# Recognizing TusB with an antibody Fv

This site on the sulfurtransferase complex subunit TusB posed a mixed chemical problem. Aliphatic side chains offered surface to bury, but they lay among carboxylates and loop backbone, whose polar groups need new partners when water is displaced.

Target: MVLHHLYGQQQLADCLALVGANDTLLIMDAGLLEVAGDALSALPCAVMLLNDTEFYGTDHSGPPVIDTSGWLELVCQHPHSMSWT

Starting Fv: VH: QVQLQQSGAELVKPGASVKLSCKASGYASGAHQLYWVKQRPGQGLEWIGEIYPVVSLENFNEKFKSKATLTVDKSSSTAYMQLSSLTSEDSAVYYCTRRPYAGYWGQGTLVTVSA VL: DIQMTQSPASLSVSVGETVTITCRASENVGNTLAWYQQKQGKSPQLLVYAGSNQVDGVPSRFSGSGSGTQYSLKINSLQSEDFGSYYCQHGYWTSKTFGGGTKLEIK

The two are predicted to dock like this:
């Protein structure tokens, strides 16, 4: 189980190709939803957005949004991490 | 291989509550995302809601938001759904499943609400 | 919420025929569409995910296609074991909806 941190779109294709169903992908920048949202929503794993805004939780228009404490929980529950820029 | 084992059939009275369980095997770290689905006799599938147990988030179909409560016990890899204020409309088979490789459905739990 | 319109509601066909079941979403579902088969008295089983990816072990006569708001499940050379109900489902973000289903009956 891998926790994938997606910071940018330069390595996006490689990230999409490597992500497995038991992994979690954390979107580190909300701007990535605009450029890659459709591809990210099709991934076989759970996808979440790290929020630096006022919204936390789920809504019907995007991925679940977590804060820094949610991020820590993900790190604790995944034995491995990867970062993509 | 992943298996989802659901609790046994329930016969309950109107106005009562019932708590259904779904135990995952083949995953030691707990489920990242689980769904619950309702199917009334002879009818189609209705999505009830989902839970993200690691981050303690739930998301519900608005129709079920006041009917269902979702929880997970990570140490036992068991998800629960409590249905409240039961009526005859709640008589159905309830499935748990795991997307996106949701080739793994629980066997279903029949709930019968009868006076 | 995203509405799913599945057609036809039922279909009666002979073994060996080719059938196409369609699913239309009210909004773009980001190629998150899945197809399930449910035989009577059984749990649903996944056939296709992410629009066109076939699950390992599913016969090659099942194929999914489409994008955006319109998707299809095609069954080539229908077999007697293929009768049952078929459902599409989208998983676009935190919204999940099934289509109304298609009952496939073998003549």
């Amino acid at each position: 189980m891998v926790l994938h941190h997606l910071y940018g779109q330069q390595q996006l294709a490689d990230c999409l190709a490597l992500v497995g169903a038991n992994d979690t992908l954390l979107i580190m920048d909300a701007g990535l939803l605009e450029v890659a949202g459709d591809a990210l929503s099709a991934l076989p794993c759970a996808v979440m957005l790290l929020n630096d805004t006022e919204f936390y939780g789920t809504d019907h228009s995007g991925p679940p949004v977590i804060d820094t404490s949610g991020w820590l929980e993900l790190v604790c529950q995944h034995p491995h991490s990867m970062s993509w820029t | 291989q992943v298996q989802l084992q659901q609790s046994g059939a329930e016969l309950v009275k109107p106005g009562a509550s019932v708590k259904l369980s779904c135990k995952a095997s083949g995953y030691a770290s707990g489920a990242h995302q689980l769904y619950w689905v309702k199917q009334r006799p002879g009818q189609g599938l209705e999505w009830i809601g989902e839970i993200y147990p690691v981050v303690s988030l739930e998301n519900f179909n608005e129709k079920f938001k006041s009917k269902a409560t979702l929880t997970v016990d990570k140490s036992s890899s068991t998800a629960y759904m409590q249905l409240s204020s039961l009526t005859s409309e709640d008589s159905a088979v309830y499935y748990c499943t795991r997307r996106p490789y949701a080739g793994y459905w629980g066997q279903g739990t029949l709930v019968t609400v009868s006076a | 919420d995203i509405q799913m319109t599945q057609s036809p509601a039922s279909l009666s066909v002979s073994v060996g025929e080719t059938v196409t079941i369609t699913c239309r979403a009210s909004e773009n579902v980001g190629n998150t569409l899945a197809w399930y088969q449910q035989k009577q008295g059984k749990s649903p089983q996944l056939l296709v995910y992410a629009g066109s990816n076939q699950v390992d072990g599913v016969p090659s006569r099942f194929s999914g296609s489409g994008s955006g708001t319109q998707y299809s499940l095609k069954i080539n050379s229908l077999q007697s074991e293929d009768f049952g109900s078929y459902y599409c489902q989208h998983g676009y973000w935190t919204s999940k909806t099934f289509g109304g289903g298609t009952k496939l009956e073998i003549k």

All structures and outcomes here came from a structure prediction model, and real binding may differ. Binder residues carry H: (heavy) or L: (light), target residues have no prefix, and numbering is sequential along each chain. Each variant was built on, and compared with, the best design so far, called the incumbent.

## 1. H:V54→M + L:W93→H

H:V54 lay against E73, L74 and Q77, while L:W93 spanned L33, G37, L40, S41, V47, G62 and P63. The variant was a much poorer predicted binder and was discarded. It could not be placed reliably on the target. Shrinking the broad indole was a plausible cause, though the methionine may have contributed.

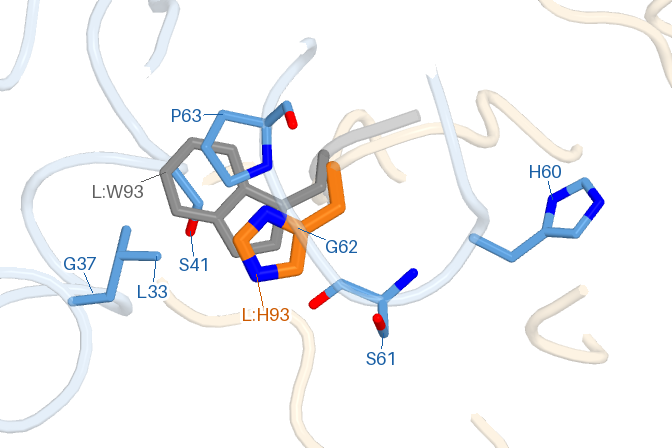
L:W93→H near L33, S41 and P63, overlaid on the earlier pose, with the old side chain gray, the new one orange and target residues blue. Each close-up shows one of several predicted models, with close polar atoms joined by dashes; the description keeps to bonds found in a majority of the models.

## 2. L:T94→S

L:T94 touched T58 and P64 and hydrogen-bonded to the D59 backbone. Serine gave a comparable predicted binder, so the incumbent stayed. It kept the D59 bond, added one to the G62 backbone and met H60, suggesting that threonine's methyl was dispensable.

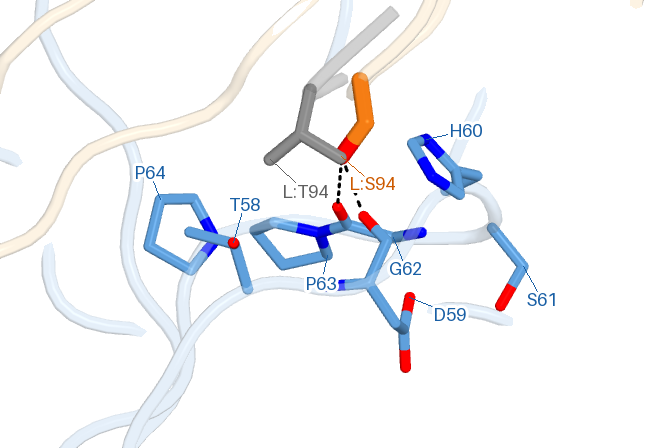
L:T94→S beside the target loop from T58 to P64.

## 3. L:G91→Y

L:G91, in CDR-L3, only grazed S41. Tyrosine made a better predicted binder, which became the incumbent. The ring merely brushed S41 and A42, too little contact to explain the gain.

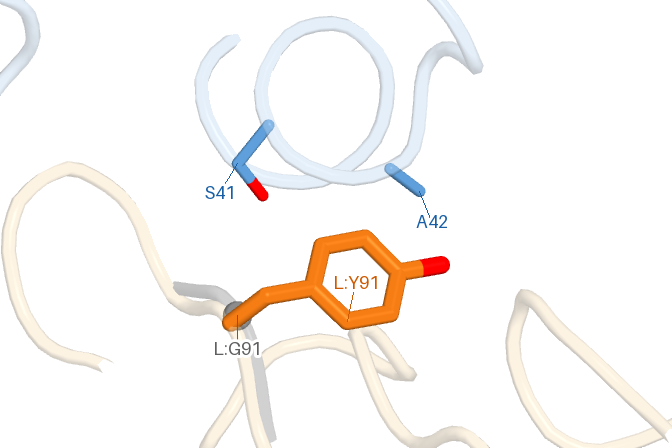
L:G91→Y beside S41 and A42.

## 4. H:V55→F

H:V55, in CDR-H2, nestled among M48, I66, G70 and L74. A much poorer predicted binder resulted, and valine was retained. Phenylalanine kept these partners and reached Y56, but H:V54 lost L74 and H:R98 lost its hydrogen bond to N22. The ring was probably too bulky for this hydrophobic patch and displaced other contacts.

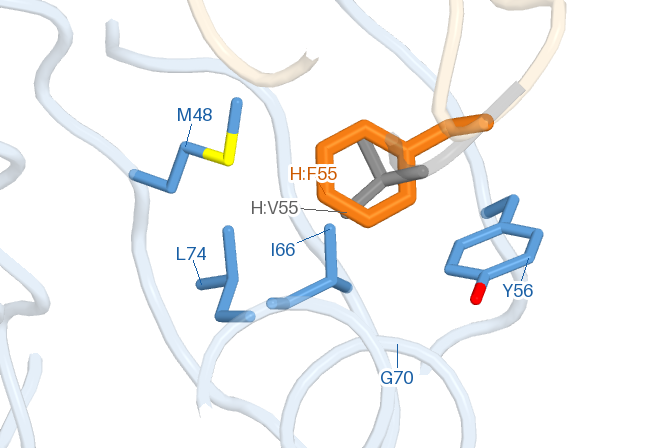
H:V55→F among M48, Y56, I66, G70 and L74.

## 5. H:Y101→D

H:Y101, in CDR-H3, made glancing contact with A21 and P44. The variant was a poorer predicted binder and was set aside. Aspartate rested against P44, H:R99 bonded to the L43 backbone and L:N28 to D38, but the bond from H:R98 to N22 disappeared. That loss may have outweighed the gains.

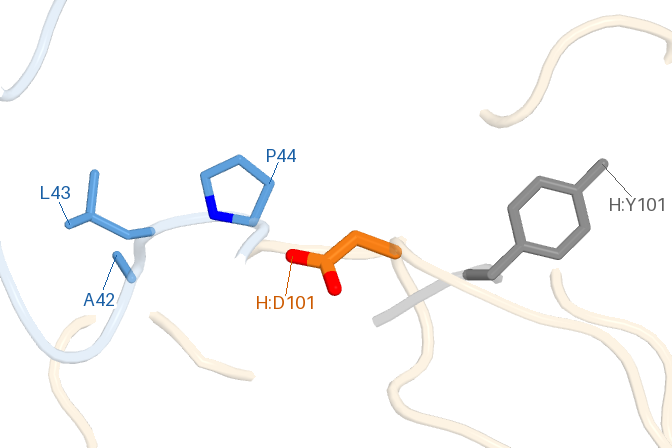
H:Y101→D near A42, L43 and P44, with the old binder overlaid on the new pose.

## 6. L:Y92→E

L:Y92 hydrogen-bonded to D38 and leaned on S41. Glutamate produced a much poorer predicted binder and was rejected. No dependable binding geometry emerged, plausibly because a hydrogen-bond donor facing D38 had given way to a repelling negative charge.

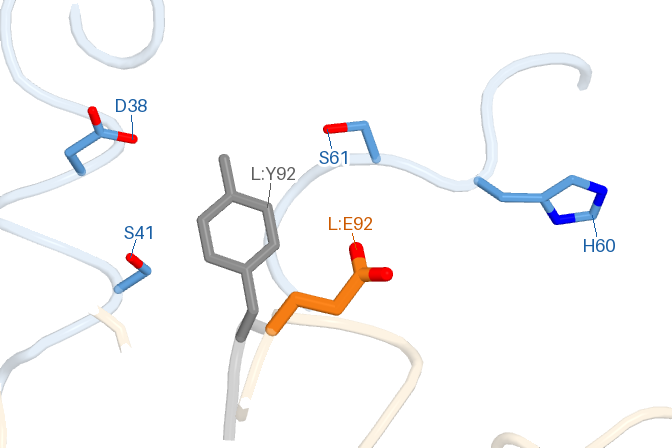
L:Y92→E near D38 and S41.

## 7. H:R99→K + H:P100→G + H:Y101→D

In CDR-H3, H:R99 skimmed S41 and L43, H:P100 had no lasting target contact, and H:Y101 brushed A21 and P44. Together the mutations gave a better predicted binder, and all were carried forward.

Lysine lay along P44 and C45 and bonded to the C45 backbone, glycine formed a main-chain hydrogen bond with P44, and aspartate grazed A21. Replacing proline frees a backbone NH and loosens a loop, which may have improved the fit. No single mutation could be credited, although the aspartate had been unfavorable alone.

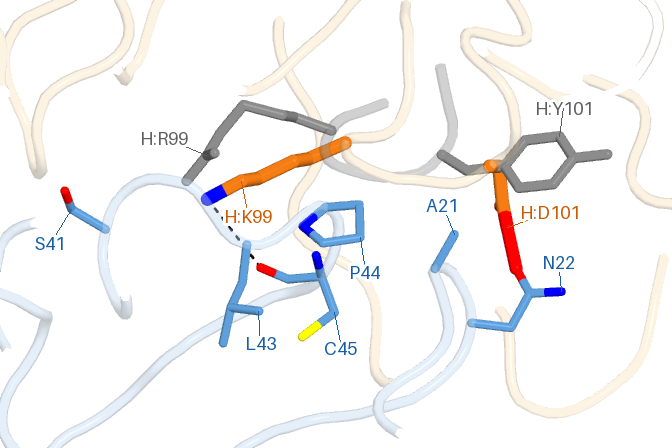
H:R99→K and H:Y101→D near A21, N22, P44 and C45.

## 8. L:Y91→Q

L:Y91 by now rested on A42 and bonded to its backbone. With glutamine the design was a better predicted binder and became the incumbent. The new residue only grazed S41, but H:Y27 and H:H32 gained hydrogen bonds to N22, while H:K99 lost its packing against C45. The benefit seemed indirect, perhaps a resettling of the Fv.

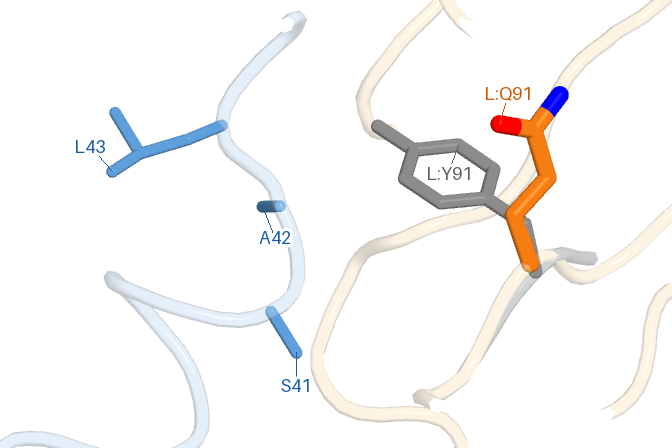
L:Y91→Q beside S41, A42 and L43.

## 9. L:G30→L + L:W93→Q

L:G30 lightly touched D38, S41 and A42, and L:W93 covered the surface from L33 and L40 across to P63. This pair made a much poorer predicted binder and was dropped. Its placement on the target was uncertain. Glutamine probably could not replace the indole's flat nonpolar face, but crowding by leucine was also possible.

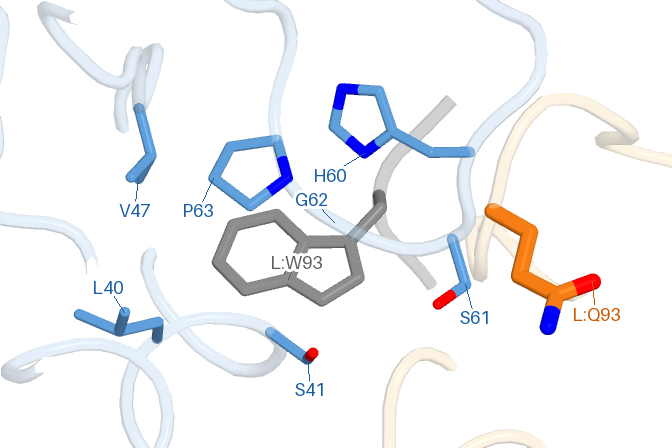
L:W93→Q near L40, S41, V47 and P63.

## 10. H:H32→N + H:Y52→K + L:G30→H

H:H32 touched M1 and hydrogen-bonded to H78 and the N22 backbone. H:Y52 covered A46, M48 and P64, and L:G30 skimmed D38, S41 and A42. The result, a much poorer predicted binder, was not kept. No trustworthy complex was obtained. A charge on the nonpolar patch around M48 may have been costly, but the mutations' effects could not be separated.

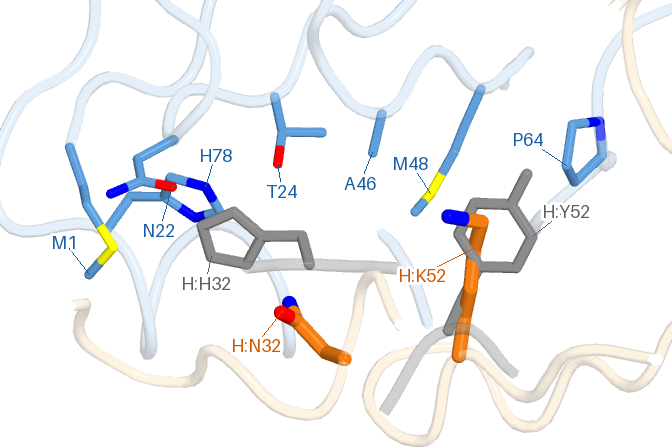
H:H32→N and H:Y52→K near N22, H78, M48 and P64, overlaid on the earlier pose.

## 11. H:E58→T + L:T94→S

H:E58 had no persistent target contact at this stage, while L:T94 touched P64 and bonded to the backbone of D59 and H60. The combination was a better predicted binder and took over as incumbent.

H:T58 made a main-chain hydrogen bond to the target's T58, and serine kept the backbone bonds while resting against H60. Framework residue H:K74 gained a salt bridge to E73. Serine alone had been neutral earlier, which hinted at a role for H:T58, but the background had since changed.

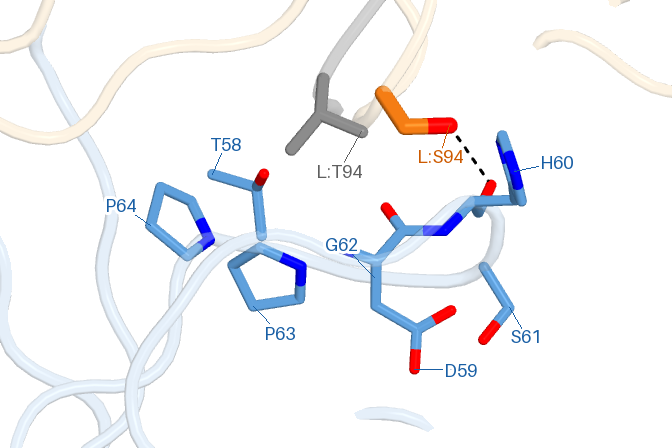
L:T94→S beside D59, H60 and P64.

## 12. H:Y52→N + L:S94→I

H:Y52 lay over A46, M48 and P64, and L:S94 bonded to the backbone of D59 and H60. The incumbent stood, as this variant was a much poorer predicted binder. Asparagine retained only M48, and isoleucine touched H60 without either hydrogen bond. Losing the ring, the hydroxyl or both could have been responsible.

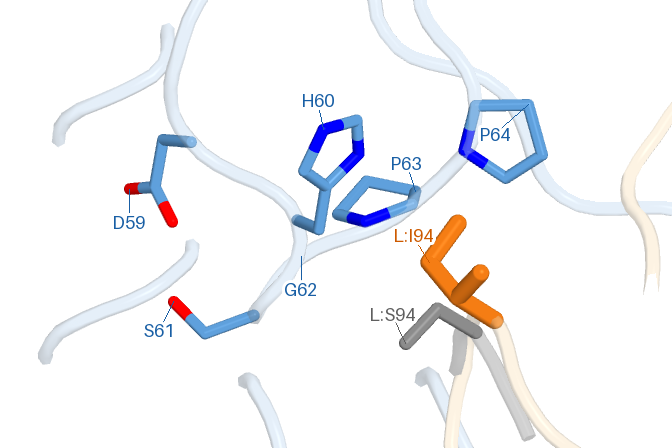
L:S94→I beside D59, H60 and G62.

## 13. L:Y92→L + L:W93→L

L:Y92 engaged D38 and S41, while L:W93 contacted G37, L40, S41, V47 and S61 through P63. The leucines yielded a much poorer predicted binder and were abandoned. L:L92 had no bond to D38, and L:L93 no longer reached G37, L40 or S61. Hydrophobicity alone apparently could not replace the reach and polar groups of this aromatic pair.

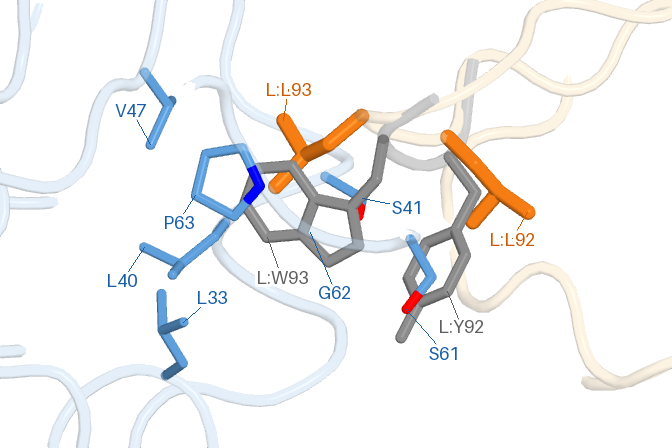
L:Y92→L and L:W93→L near L40, S41, V47 and P63.

## 14. H:Y27→H + H:K99→N + L:A50→M

H:Y27 lay against N22 and bonded to it through its own backbone. H:K99 ran along P44 and C45, bonding to the L43 and C45 backbone, and L:A50 grazed A42. These mutations gave a much poorer predicted binder, and none was kept. Methionine settled against A42, but histidine lost steady contact and asparagine only brushed P44. Asparagine was probably too short to bond as lysine had, though its share of the decline was unresolved.

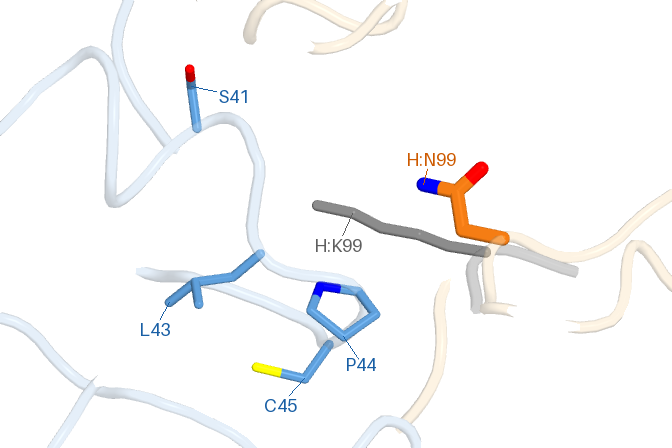
H:K99→N beside L43, P44 and C45.

## 15. L:Y92→H

L:Y92 rested on D38 and S41 and donated a hydrogen bond to D38. Histidine made a much poorer predicted binder, so tyrosine stayed. The smaller ring only skimmed both residues, and distant bonds to A21, N22 and H78 were lost as CDR-H1 gained contact with M1. Taken with glutamate and leucine, this suggested a need for a donor long enough to reach D38.

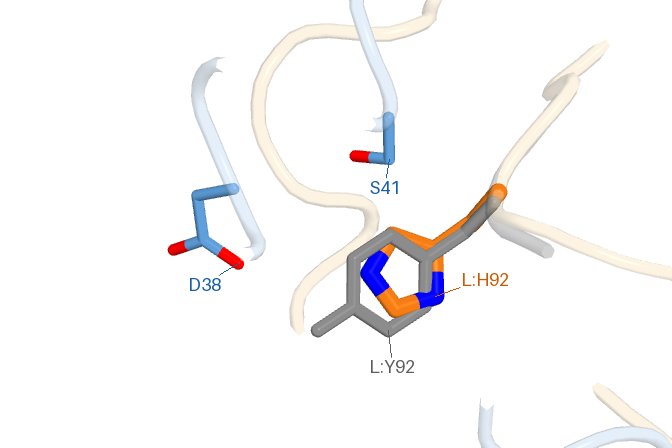
L:Y92→H beside D38 and S41.

## 16. L:T32→Y

L:T32, in CDR-L1, sat against S41 and A42. The variant proved a poorer predicted binder and was not adopted. Tyrosine kept only A42, and H:K99 exchanged its C45 contacts for a bond to the S41 backbone. The larger side chain may have disturbed the neighboring CDR-H3.

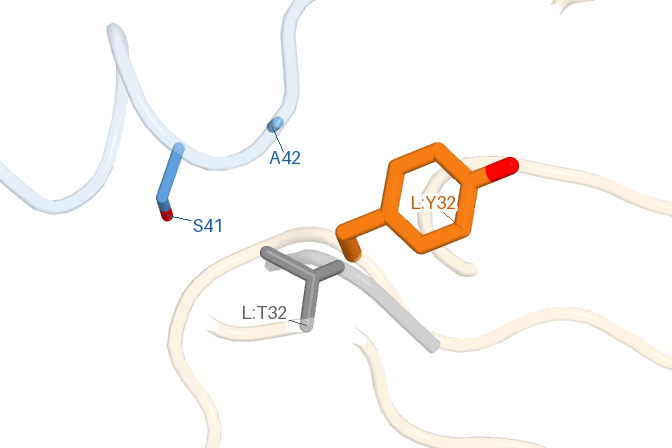
L:T32→Y beside S41 and A42.

## What the predictions favored

Variant 11 was the best overall and a much better predicted binder than the starting Fv. It carried H:E58→T + H:R99→K + H:P100→G + H:Y101→D + L:G91→Q + L:T94→S.

Final Fv: VH: QVQLQQSGAELVKPGASVKLSCKASGYASGAHQLYWVKQRPGQGLEWIGEIYPVVSLTNFNEKFKSKATLTVDKSSSTAYMQLSSLTSEDSAVYYCTRKGDAGYWGQGTLVTVSA VL: DIQMTQSPASLSVSVGETVTITCRASENVGNTLAWYQQKQGKSPQLLVYAGSNQVDGVPSRFSGSGSGTQYSLKINSLQSEDFGSYYCQHQYWSSKTFGGGTKLEIK

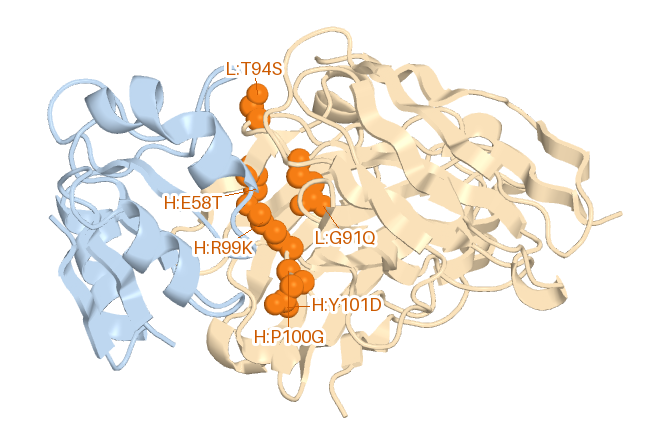
The final complex, with the target pale blue, the binder pale orange and side chains that differ from the start as orange spheres.

On the light chain, the predictions favored L:Y92 as a long donor to D38, a compact L:T32 against S41 and A42, and a small hydroxyl residue at L:94 for the D59–H60 backbone. Glutamine was preferred at L:91 despite little direct contact. The broad indole of L:W93 bridged L40, V47 and P63, and every variant replacing it fared badly, although each carried another mutation.

On the heavy chain, they favored compact H:V55 among M48, I66 and L74, with H:V54 beside it and aromatic H:Y52 over M48 and P64. The long donor H:K99, in a loop containing H:G100, met the L43–C45 backbone, while H:Y27, H:H32 and H:R98 held N22. Support for these residues, apart from H:V55, came from contacts or combined mutations.

The changes to avoid were negative charge facing D38, smaller replacements for the interface aromatics, and bulky rings at H:55 or L:32. A new local contact was often a poor bargain when hydrogen bonds elsewhere were lost.